Substitutions in a nanobody designed against a bacterial ester cyclase

The chosen site on this bacterial ester cyclase posed a problem of mixed chemistry. Its strands displayed aromatic and aliphatic side chains, while the adjoining loops carried many amides and charges. A binder had to cover the nonpolar surface without burying polar groups that had no partner. All structures and binding outcomes described here were computed, and none was measured in an experiment.

Target sequence: MLEKNFNEIPDLHFEVQLLVSNNIYLASRLRFDCTPQKDFLGLHINGKRVSFTENVFYQFNEGKIEQVWSVIDKLAIENQL

Starting nanobody: EVQLVESGGGLVQPGGSLRLSCTASGMISNIIGMGWYRQAPGNQRELAATIYVNGSTNYADSVKGRFTISRDKNTVYLQMNSLKPEDTAVYYCHLFRLIRHPDPSLYWGQGTQVTVSS

The two are predicted to dock like this:
């Protein structure tokens, strides 16, 4: 599944609900409230405002992202359409 | 395009202080964090300090209590006090954005030299 770039959501607003980090890992929970103008996560949202969360872990090595583990609550988006 | 411009490096005696600054140019959205990595000759690049959009911070153990990171909009600062010779390195500004693909999520400045010697 191809992931959409959050940069392409014109009214992107997010809140960091949880952020824990050390020198290697960043773990976060983000809440988005936005209006994607294009297909997003394989869903045809077409300008509808949606609210959803993402839980994401990043692993860093020498300042580079080596791995990303992400779960976006896609079902919550579907239930708002 | 994101460009990071660092300043504030230089030569200082042990026990001295320096203040680094870094400004991200352009329209910058979706910032998760900004920070500083450093690299001494012959060593790997290592984290010095990061500040996240919610105000929380993370410091390398080797700099805790001596370095303070802060952020004002698109500018991040690193106040470095009680400097030691082992702090000698090139300091790289770092920006982390909420972008997965195809654009990079991580941006780097060109680096500013900090030299601590008597």
């Amino acid at each position: 599944m191809l992931e959409k770039n959050f940069n392409e959501i014109p009214d992107l607003h997010f809140e960091v609900q949880l952020l824990v980090s050390n020198n290697i890992y960043l773990a976060s929970r983000l809440r988005f409230d936005c209006t994607p103008q294009k297909d997003f996560l394989g869903l045809h949202i077409n300008g509808k405002r949606v609210s959803f969360t993402e839980n994401v872990f990043y692993q860093f090595n020498e300042g580079k992202i080596e791995q990303v583990w992400s779960v976006i609550d896609k079902l919550a988006i579907e239930n708002q359409l | 395009e994101v460009q990071l411009v660092e300043s504030g490096g230089g030569l200082v005696q042990p026990g001295g202080s320096l203040r680094l600054s870094c400004t991200a140019s352009g329209m910058i959205s979706n910032i998760i964090g900004m920070g500083w990595y450093r690299q001494a000759p012959g060593n790997q690049r290592e984290l010095a300090a990061t500040i996240y959009v919610n105000g929380s911070t993370n410091y390398a153990d080797s700099v805790k209590g001596r370095f303070t990171i802060s952020r004002d909009k698109n500018t991040v600062y690193l106040q470095m006090n009680s400097l030691k010779p082992e702090d000698t390195a090139v300091y790289y500004c770092h920006l982390f954005r909420l972008i997965r693909h195809p654009d990079p999520s991580l941006y780097w400045g060109q680096g500013t030299q900090v030299t601590v010697s008597s």

Residues are numbered sequentially along each chain, without an antibody numbering scheme. In the starting model, the nanobody's CDR3 laid F96 against the target's L26, Y58, F60 and I65, and L98 against its F14, L30 and F32, while R100 formed a salt bridge with target E54. Y52 in CDR2 covered the target's L19, S21 and L26, and framework residues met the target loop at E62 and G63. Each step altered the best design so far and was compared with it.

Step 1. I31L, S56I and R100K, made together, decreased predicted affinity sharply. The binder's I31 in CDR1 had only grazed target F14, S56 in CDR2 had grazed target L19, and R100 had paired with target E54. Lysine keeps the positive charge but lacks arginine's broad guanidinium group. The variant could not be placed reliably on the target, however, and the loss could not be assigned to any one substitution. The starting design was kept.

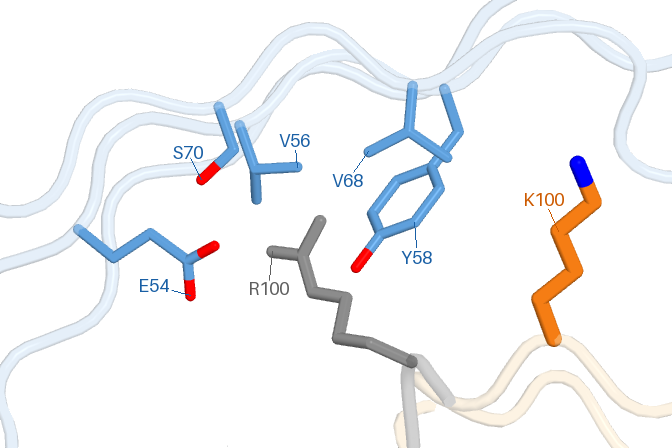
R100K, with the variant laid onto the earlier pose near target E54, Y58 and V68; in the close-ups the old side chain is gray, the new one orange and target residues blue. The close-ups each come from a single predicted structure, whose polar contacts are dashed; some don't hold up in repeat predictions, and the text doesn't count them.

Step 2. With I99L in CDR3, predicted affinity stayed about the same. The isoleucine had brushed target N7, and in a shifted pose the leucine brushed target F6. Neither isomer was much engaged, which probably explained the indifference, and the substitution was not retained.

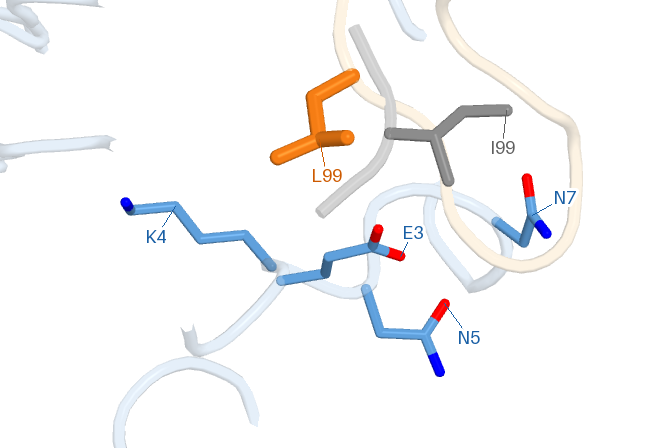
I99L beside target E3, K4, N5 and N7.

Step 3. H101N, also in CDR3, increased predicted affinity. The histidine had made no consistent contact, whereas the asparagine hydrogen-bonded through its own backbone to target N7. The binder's L98 also gained contact with target L12, and R100 with target N7. Because the new bond used the main chain, the benefit may have come from how the loop settled more than from the amide itself. This became the best design so far.

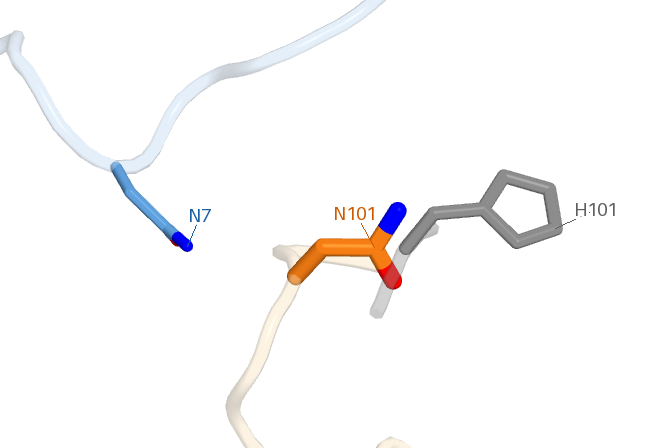
H101N next to target N7.

Step 4. Predicted affinity decreased with F96W. At this CDR3 position, tryptophan met the same target residues as phenylalanine: L26, Y58, F60 and I65. Elsewhere the binder's V53 reached target V16, and R100 lost target N7. The larger ring found no new partner and may have displaced its neighbours, although the contacts alone did not establish that. Phenylalanine was kept.

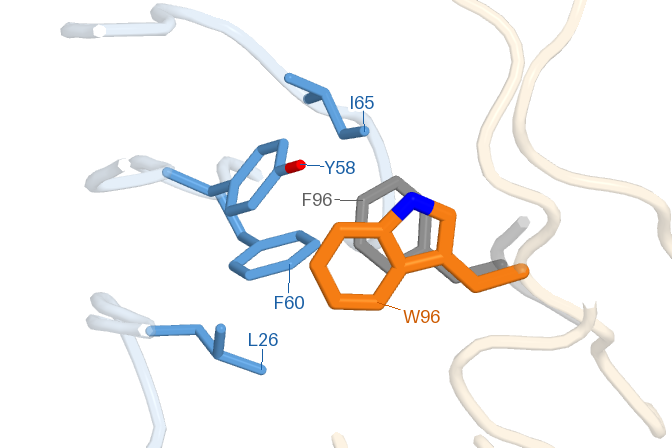
F96W among target L26, Y58, F60 and I65.

Step 5. Y52K in CDR2 brought a large decrease in predicted affinity. The tyrosine had lain across the target's L19, S21 and L26, and with lysine there was no dependable model of the complex. A flat ring suits a pair of leucines, so the likely cause was its replacement by a flexible, charged chain on a mostly nonpolar patch. The binder kept Y52.

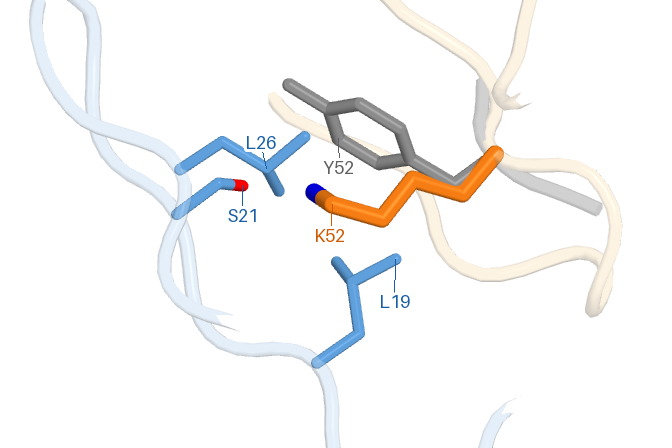
Y52K, with the variant laid onto the earlier pose, at target L19, S21 and L26.

Step 6. L106Q, near the end of CDR3, left predicted affinity essentially unchanged. Glutamine preserved leucine's contacts with target K64 and I65 and added hydrogen bonds to the backbone of target G63 and I65. An amide must give up water to make such bonds, which may have cancelled their benefit. The substitution was not carried forward.

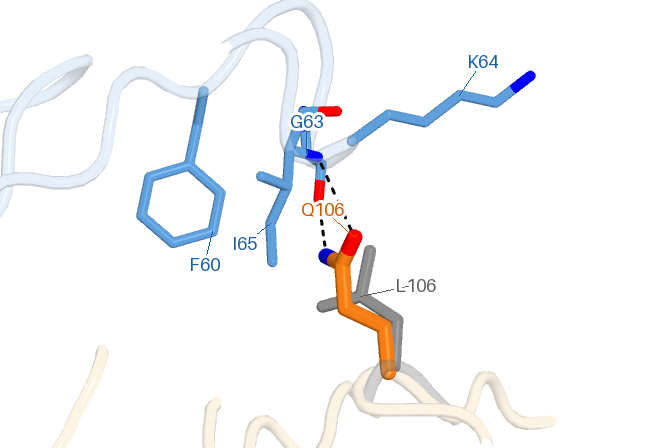
L106Q beside target F60, G63, K64 and I65.

Step 7. The combination of N30S, N58E and N101T decreased predicted affinity greatly. Each of these binder asparagines had made hydrogen bonds. N30 in CDR1 had bonded to the backbone of target L12 while touching F14, N58 in CDR2 to the backbone of target N22 and to N23, and N101 through its main chain to target N7. Serine is shorter than asparagine, glutamate's carboxylate cannot donate a hydrogen bond, and threonine restricts the backbone. With no trustworthy pose, these possibilities could not be separated, and all were discarded.

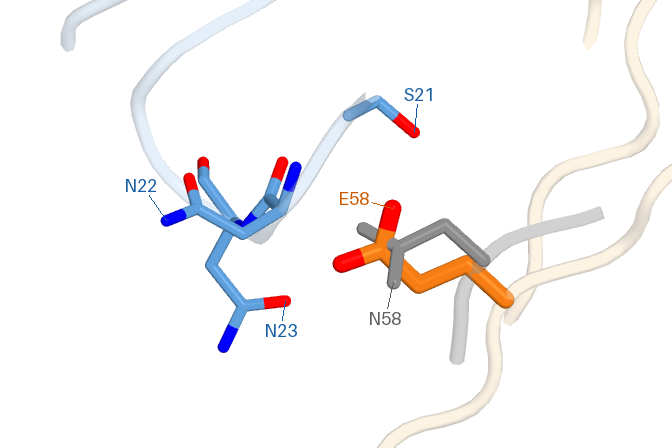
N58E near target S21, N22 and N23.

Step 8. I32V in CDR1 decreased predicted affinity. The isoleucine had lightly touched the target's F14, L26 and Y58, whereas valine only grazed L19. The binder's L98 exchanged target L12 and F32 for L30, R100 lost target N7, and V53 gained target V16. The shorter side chain probably left this hydrophobic region underfilled and let the surrounding contacts slip. Isoleucine stayed.

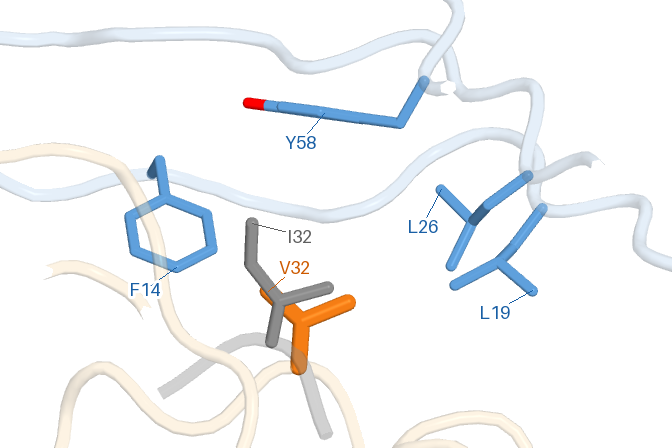
I32V with target F14, L19, L26 and Y58.

Step 9. Predicted affinity increased with L106V. Valine kept the contact with target I65 and gave up the one with K64, while the binder's H94 gained target G63 and framework W108 gained target E62. Leucine and the longer glutamine had performed alike here, so a compact side chain plausibly let the neighbouring residues close on this target loop. The variant became the best design so far.

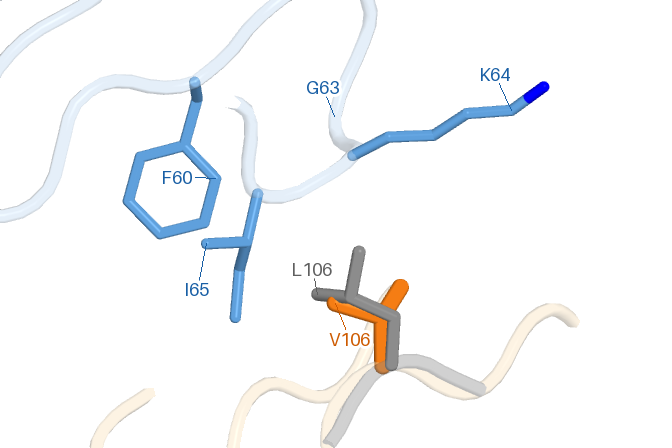
L106V beside target F60, G63, K64 and I65.

Step 10. L98I in CDR3 made little difference to predicted affinity. By then the leucine lay against the target's F6, L12 and F32. Isoleucine kept F6 and F32 and traded L12 for F14, while the binder's R100 lost target F6. Either aliphatic shape apparently suited these aromatic surroundings, and leucine was retained.

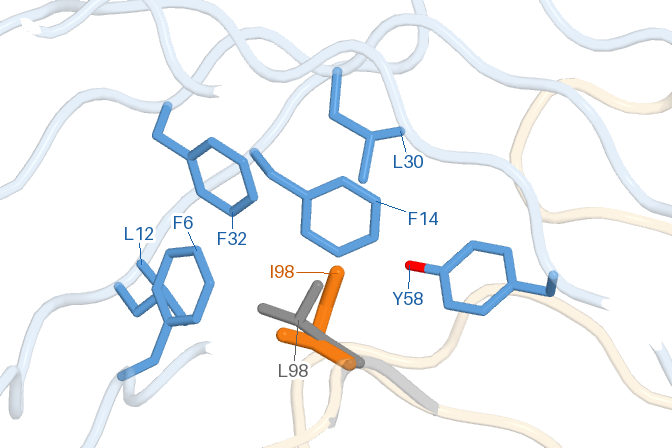
L98I among target F6, L12, F14 and F32.

Step 11. Together, N54G, I99L and R100L decreased predicted affinity. In CDR2, glycine lost the contact that N54 had made with target V16. The binder's I99 had come to rest against target Y58, I65 and V68, but leucine there only skimmed K4 and F6. At position 100, leucine kept target F6 and lost N7 and L12. Contact thinned at every altered site, so none could be singled out. Even I99L, neutral earlier, now replaced a well-engaged residue. The variant was dropped.

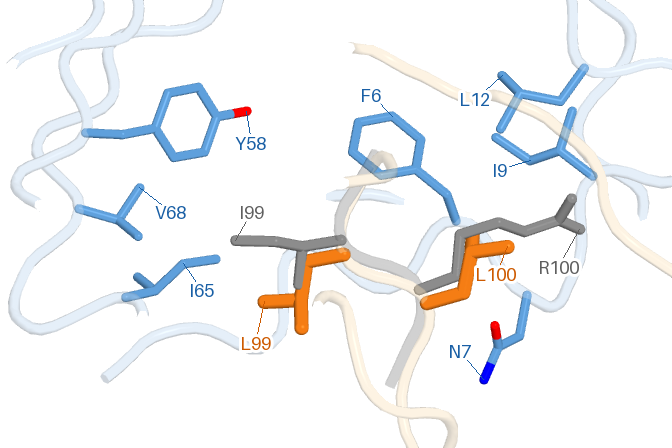
R100L and I99L with target F6, N7, L12, Y58, I65 and V68.

Step 12. P102M in CDR3 increased predicted affinity. Proline had hardly reached target N7, whereas methionine entered a hydrophobic cluster formed by the target's I9, L12, F32, F40 and F52. The loop rearranged around it: the binder's R100 made a main-chain hydrogen bond with the backbone of target I9, and P104 settled against target Y58 and I65. Contacts from the binder's N54 to V16, I99 to V68 and R100 to F6 were lost. Burying a long, flexible, nonpolar side chain among aromatic rings probably outweighed those losses. This became the best design so far.

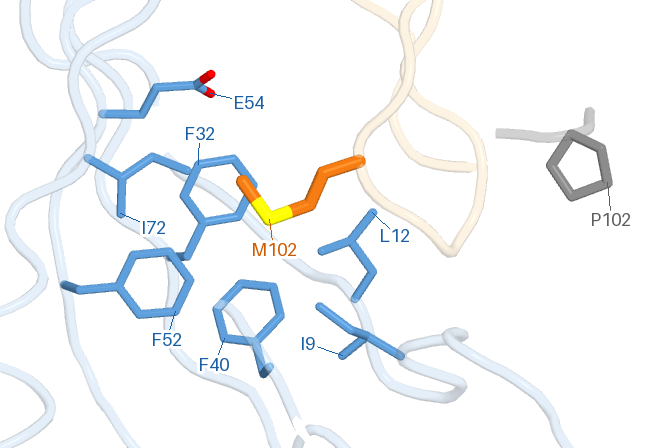
P102M, with the old binder laid onto the new pose, among target I9, L12, F32, F40 and F52.

Step 13. With M102Y, predicted affinity decreased. Tyrosine kept target F32, reached I72 and E54, and hydrogen-bonded to E54, while the binder's V53 gained target V16. It lost the target's I9, L12, F40 and F52, however. The rigid ring apparently could not follow methionine into the cluster, and the hydrogen bond did not make up the difference. Methionine was kept.

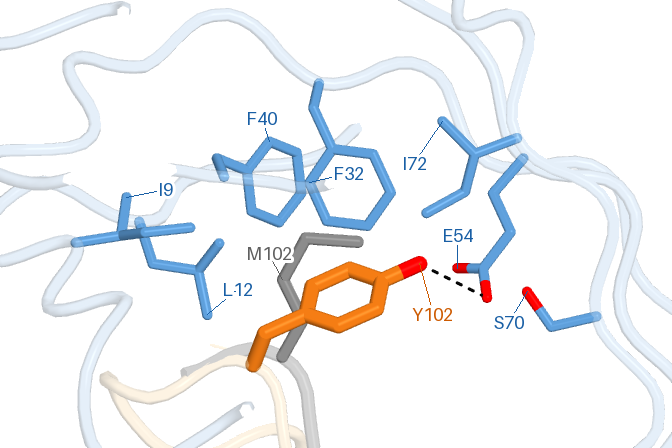
M102Y with target I9, L12, F32, F40, E54 and I72.

Step 14. M102T decreased predicted affinity by a large margin. Threonine left the hydrophobic cluster and merely brushed target N7. The binder's R100 lost its backbone bond to target I9, P104 lost target Y58, and N30 lost contact with target L12. New contacts from L98 to target F6 and from I99 to target Y58 and I65 did not compensate. Threonine was probably too short and polar to anchor the loop, and it was not adopted.

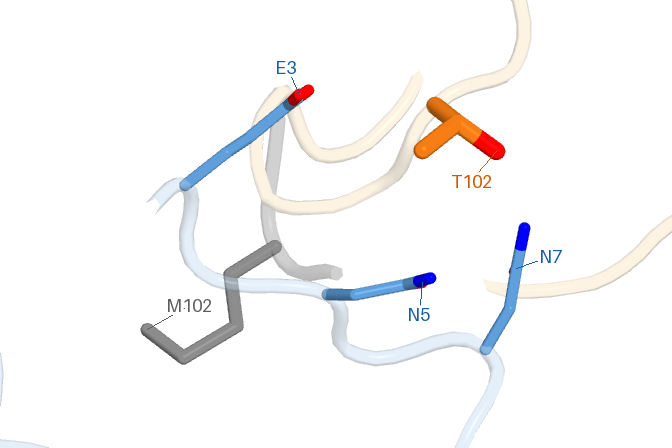
M102T, with the old binder laid onto the new pose, near target E3, N5 and N7.

Step 15. I32L, N58H and F96L in combination increased predicted affinity. The binder's L32 extended its contact from target F14 to L26 and Y58, while L96 withdrew from target L26, Y58 and I65 and kept F60. H58 still lay against target N22 and hydrogen-bonded to N23, with its backbone partner now N23 in place of N22. The binder's N54 regained target V16, and M102 added target E54 and I72 while losing L12. L32 seemed to take over surface that position 96 had vacated, but no substitution was tested alone, so the gain belonged to the set. All were carried into the new best design so far.

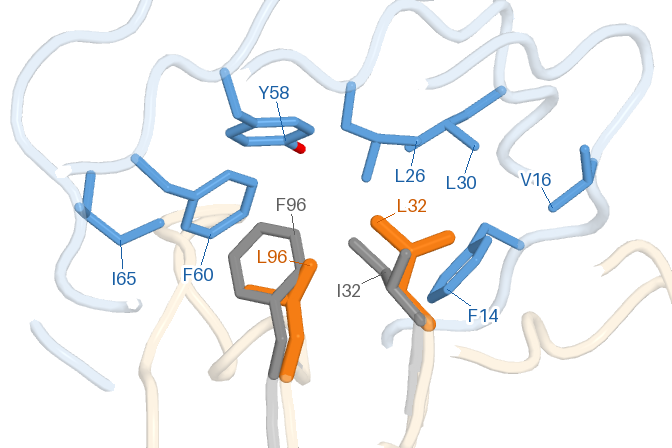
I32L and F96L among target F14, L26, Y58, F60 and I65.

Step 16. Predicted affinity decreased with M102H. Histidine lay against target N7, away from methionine's partners I9, F32, F40, F52, E54 and I72. The binder lost the hydrogen bonds from R100 and N30 to the backbone of target I9 and L12, respectively, and the contact from N101 to target F6. Its L96 gained target I65, and I99 gained Y58 and V68. As with tyrosine and threonine, a more polar and less pliable side chain seemed a poor match for the cluster. Methionine remained.

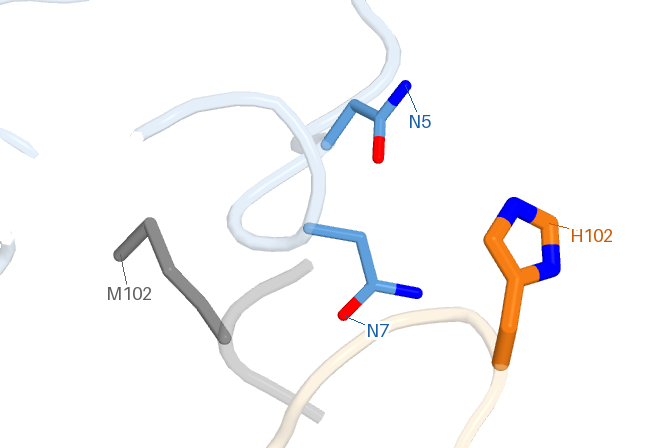
M102H, with the old binder laid onto the new pose, near target N5 and N7.

Step 17. I31P, L96G and L98W together produced a steep decrease in predicted affinity. Proline lost the binder's faint contact with target F14, and glycine lost the contact with target F60. W98 kept target F14, exchanged F32 for V16 and L30, and hydrogen-bonded to Y58. The binder's N30 came away from target L12 and its L32 from F14, while L32 and N54 reached target L19 and Y52 bonded to target S21. This suggested a displaced interface, though the effects of proline, glycine and the bulky ring could not be disentangled. None was retained.

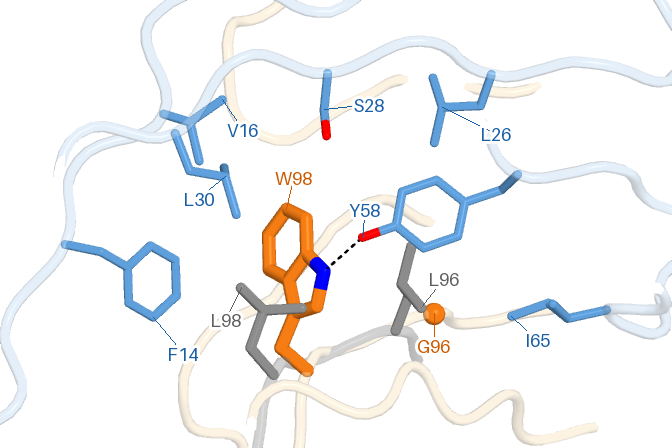
L98W and L96G with target F14, V16, L30, Y58 and I65.

Step 18. S56L in CDR2 left predicted affinity about level. Leucine made firm contact with target L19, which serine had only skimmed, and the binder's N54 also reached L19. The contacts did not explain why this brought no gain, and serine was kept.

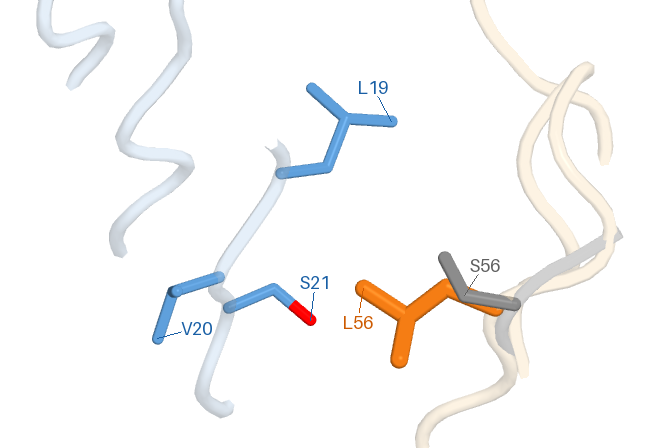
S56L beside target L19, V20 and S21.

The best design overall was that of step 15, carrying I32L, N58H, F96L, H101N, P102M and L106V. Its predicted affinity was far higher than that of the starting nanobody, and its interface was modelled with confidence.

Final sequence: EVQLVESGGGLVQPGGSLRLSCTASGMISNILGMGWYRQAPGNQRELAATIYVNGSTHYADSVKGRFTISRDKNTVYLQMNSLKPEDTAVYYCHLLRLIRNMDPSVYWGQGTQVTVSS

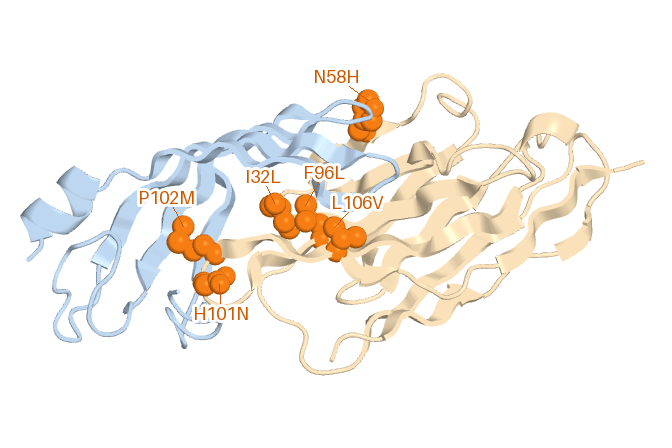
The final complex, with the target pale blue, the binder pale orange and the side chains that differ from the start shown as orange spheres.

The predictions favored a binder that filled this target's hydrophobic surfaces with closely fitted side chains. Position 102 called for a long, flexible, nonpolar residue, methionine, against the target's I9, F32, F40 and F52. Position 52 favored tyrosine over lysine across the target's L19, S21 and L26. Leucines at binder positions 32, 96 and 98 covered the target's F14, L26, F32, Y58 and F60, with isoleucine tolerated at 98, and a compact valine suited position 106 beside target I65.

Around this core, the favored design hydrogen-bonded extensively to the target's backbone: N30 to L12, H58 to N23, H94 to G63, R100 to E8 and I9, and N101 to N5. Framework residues held the target's E62 and G63, and the binder's D103 paired with target K4, whereas the original salt bridge to target E54 was gone. The predictions argued against lysine at 52, valine at 32, tryptophan at 96, and tyrosine, threonine or histidine at 102. They also gave no reward for an added hydrogen bond that came at the expense of hydrophobic burial.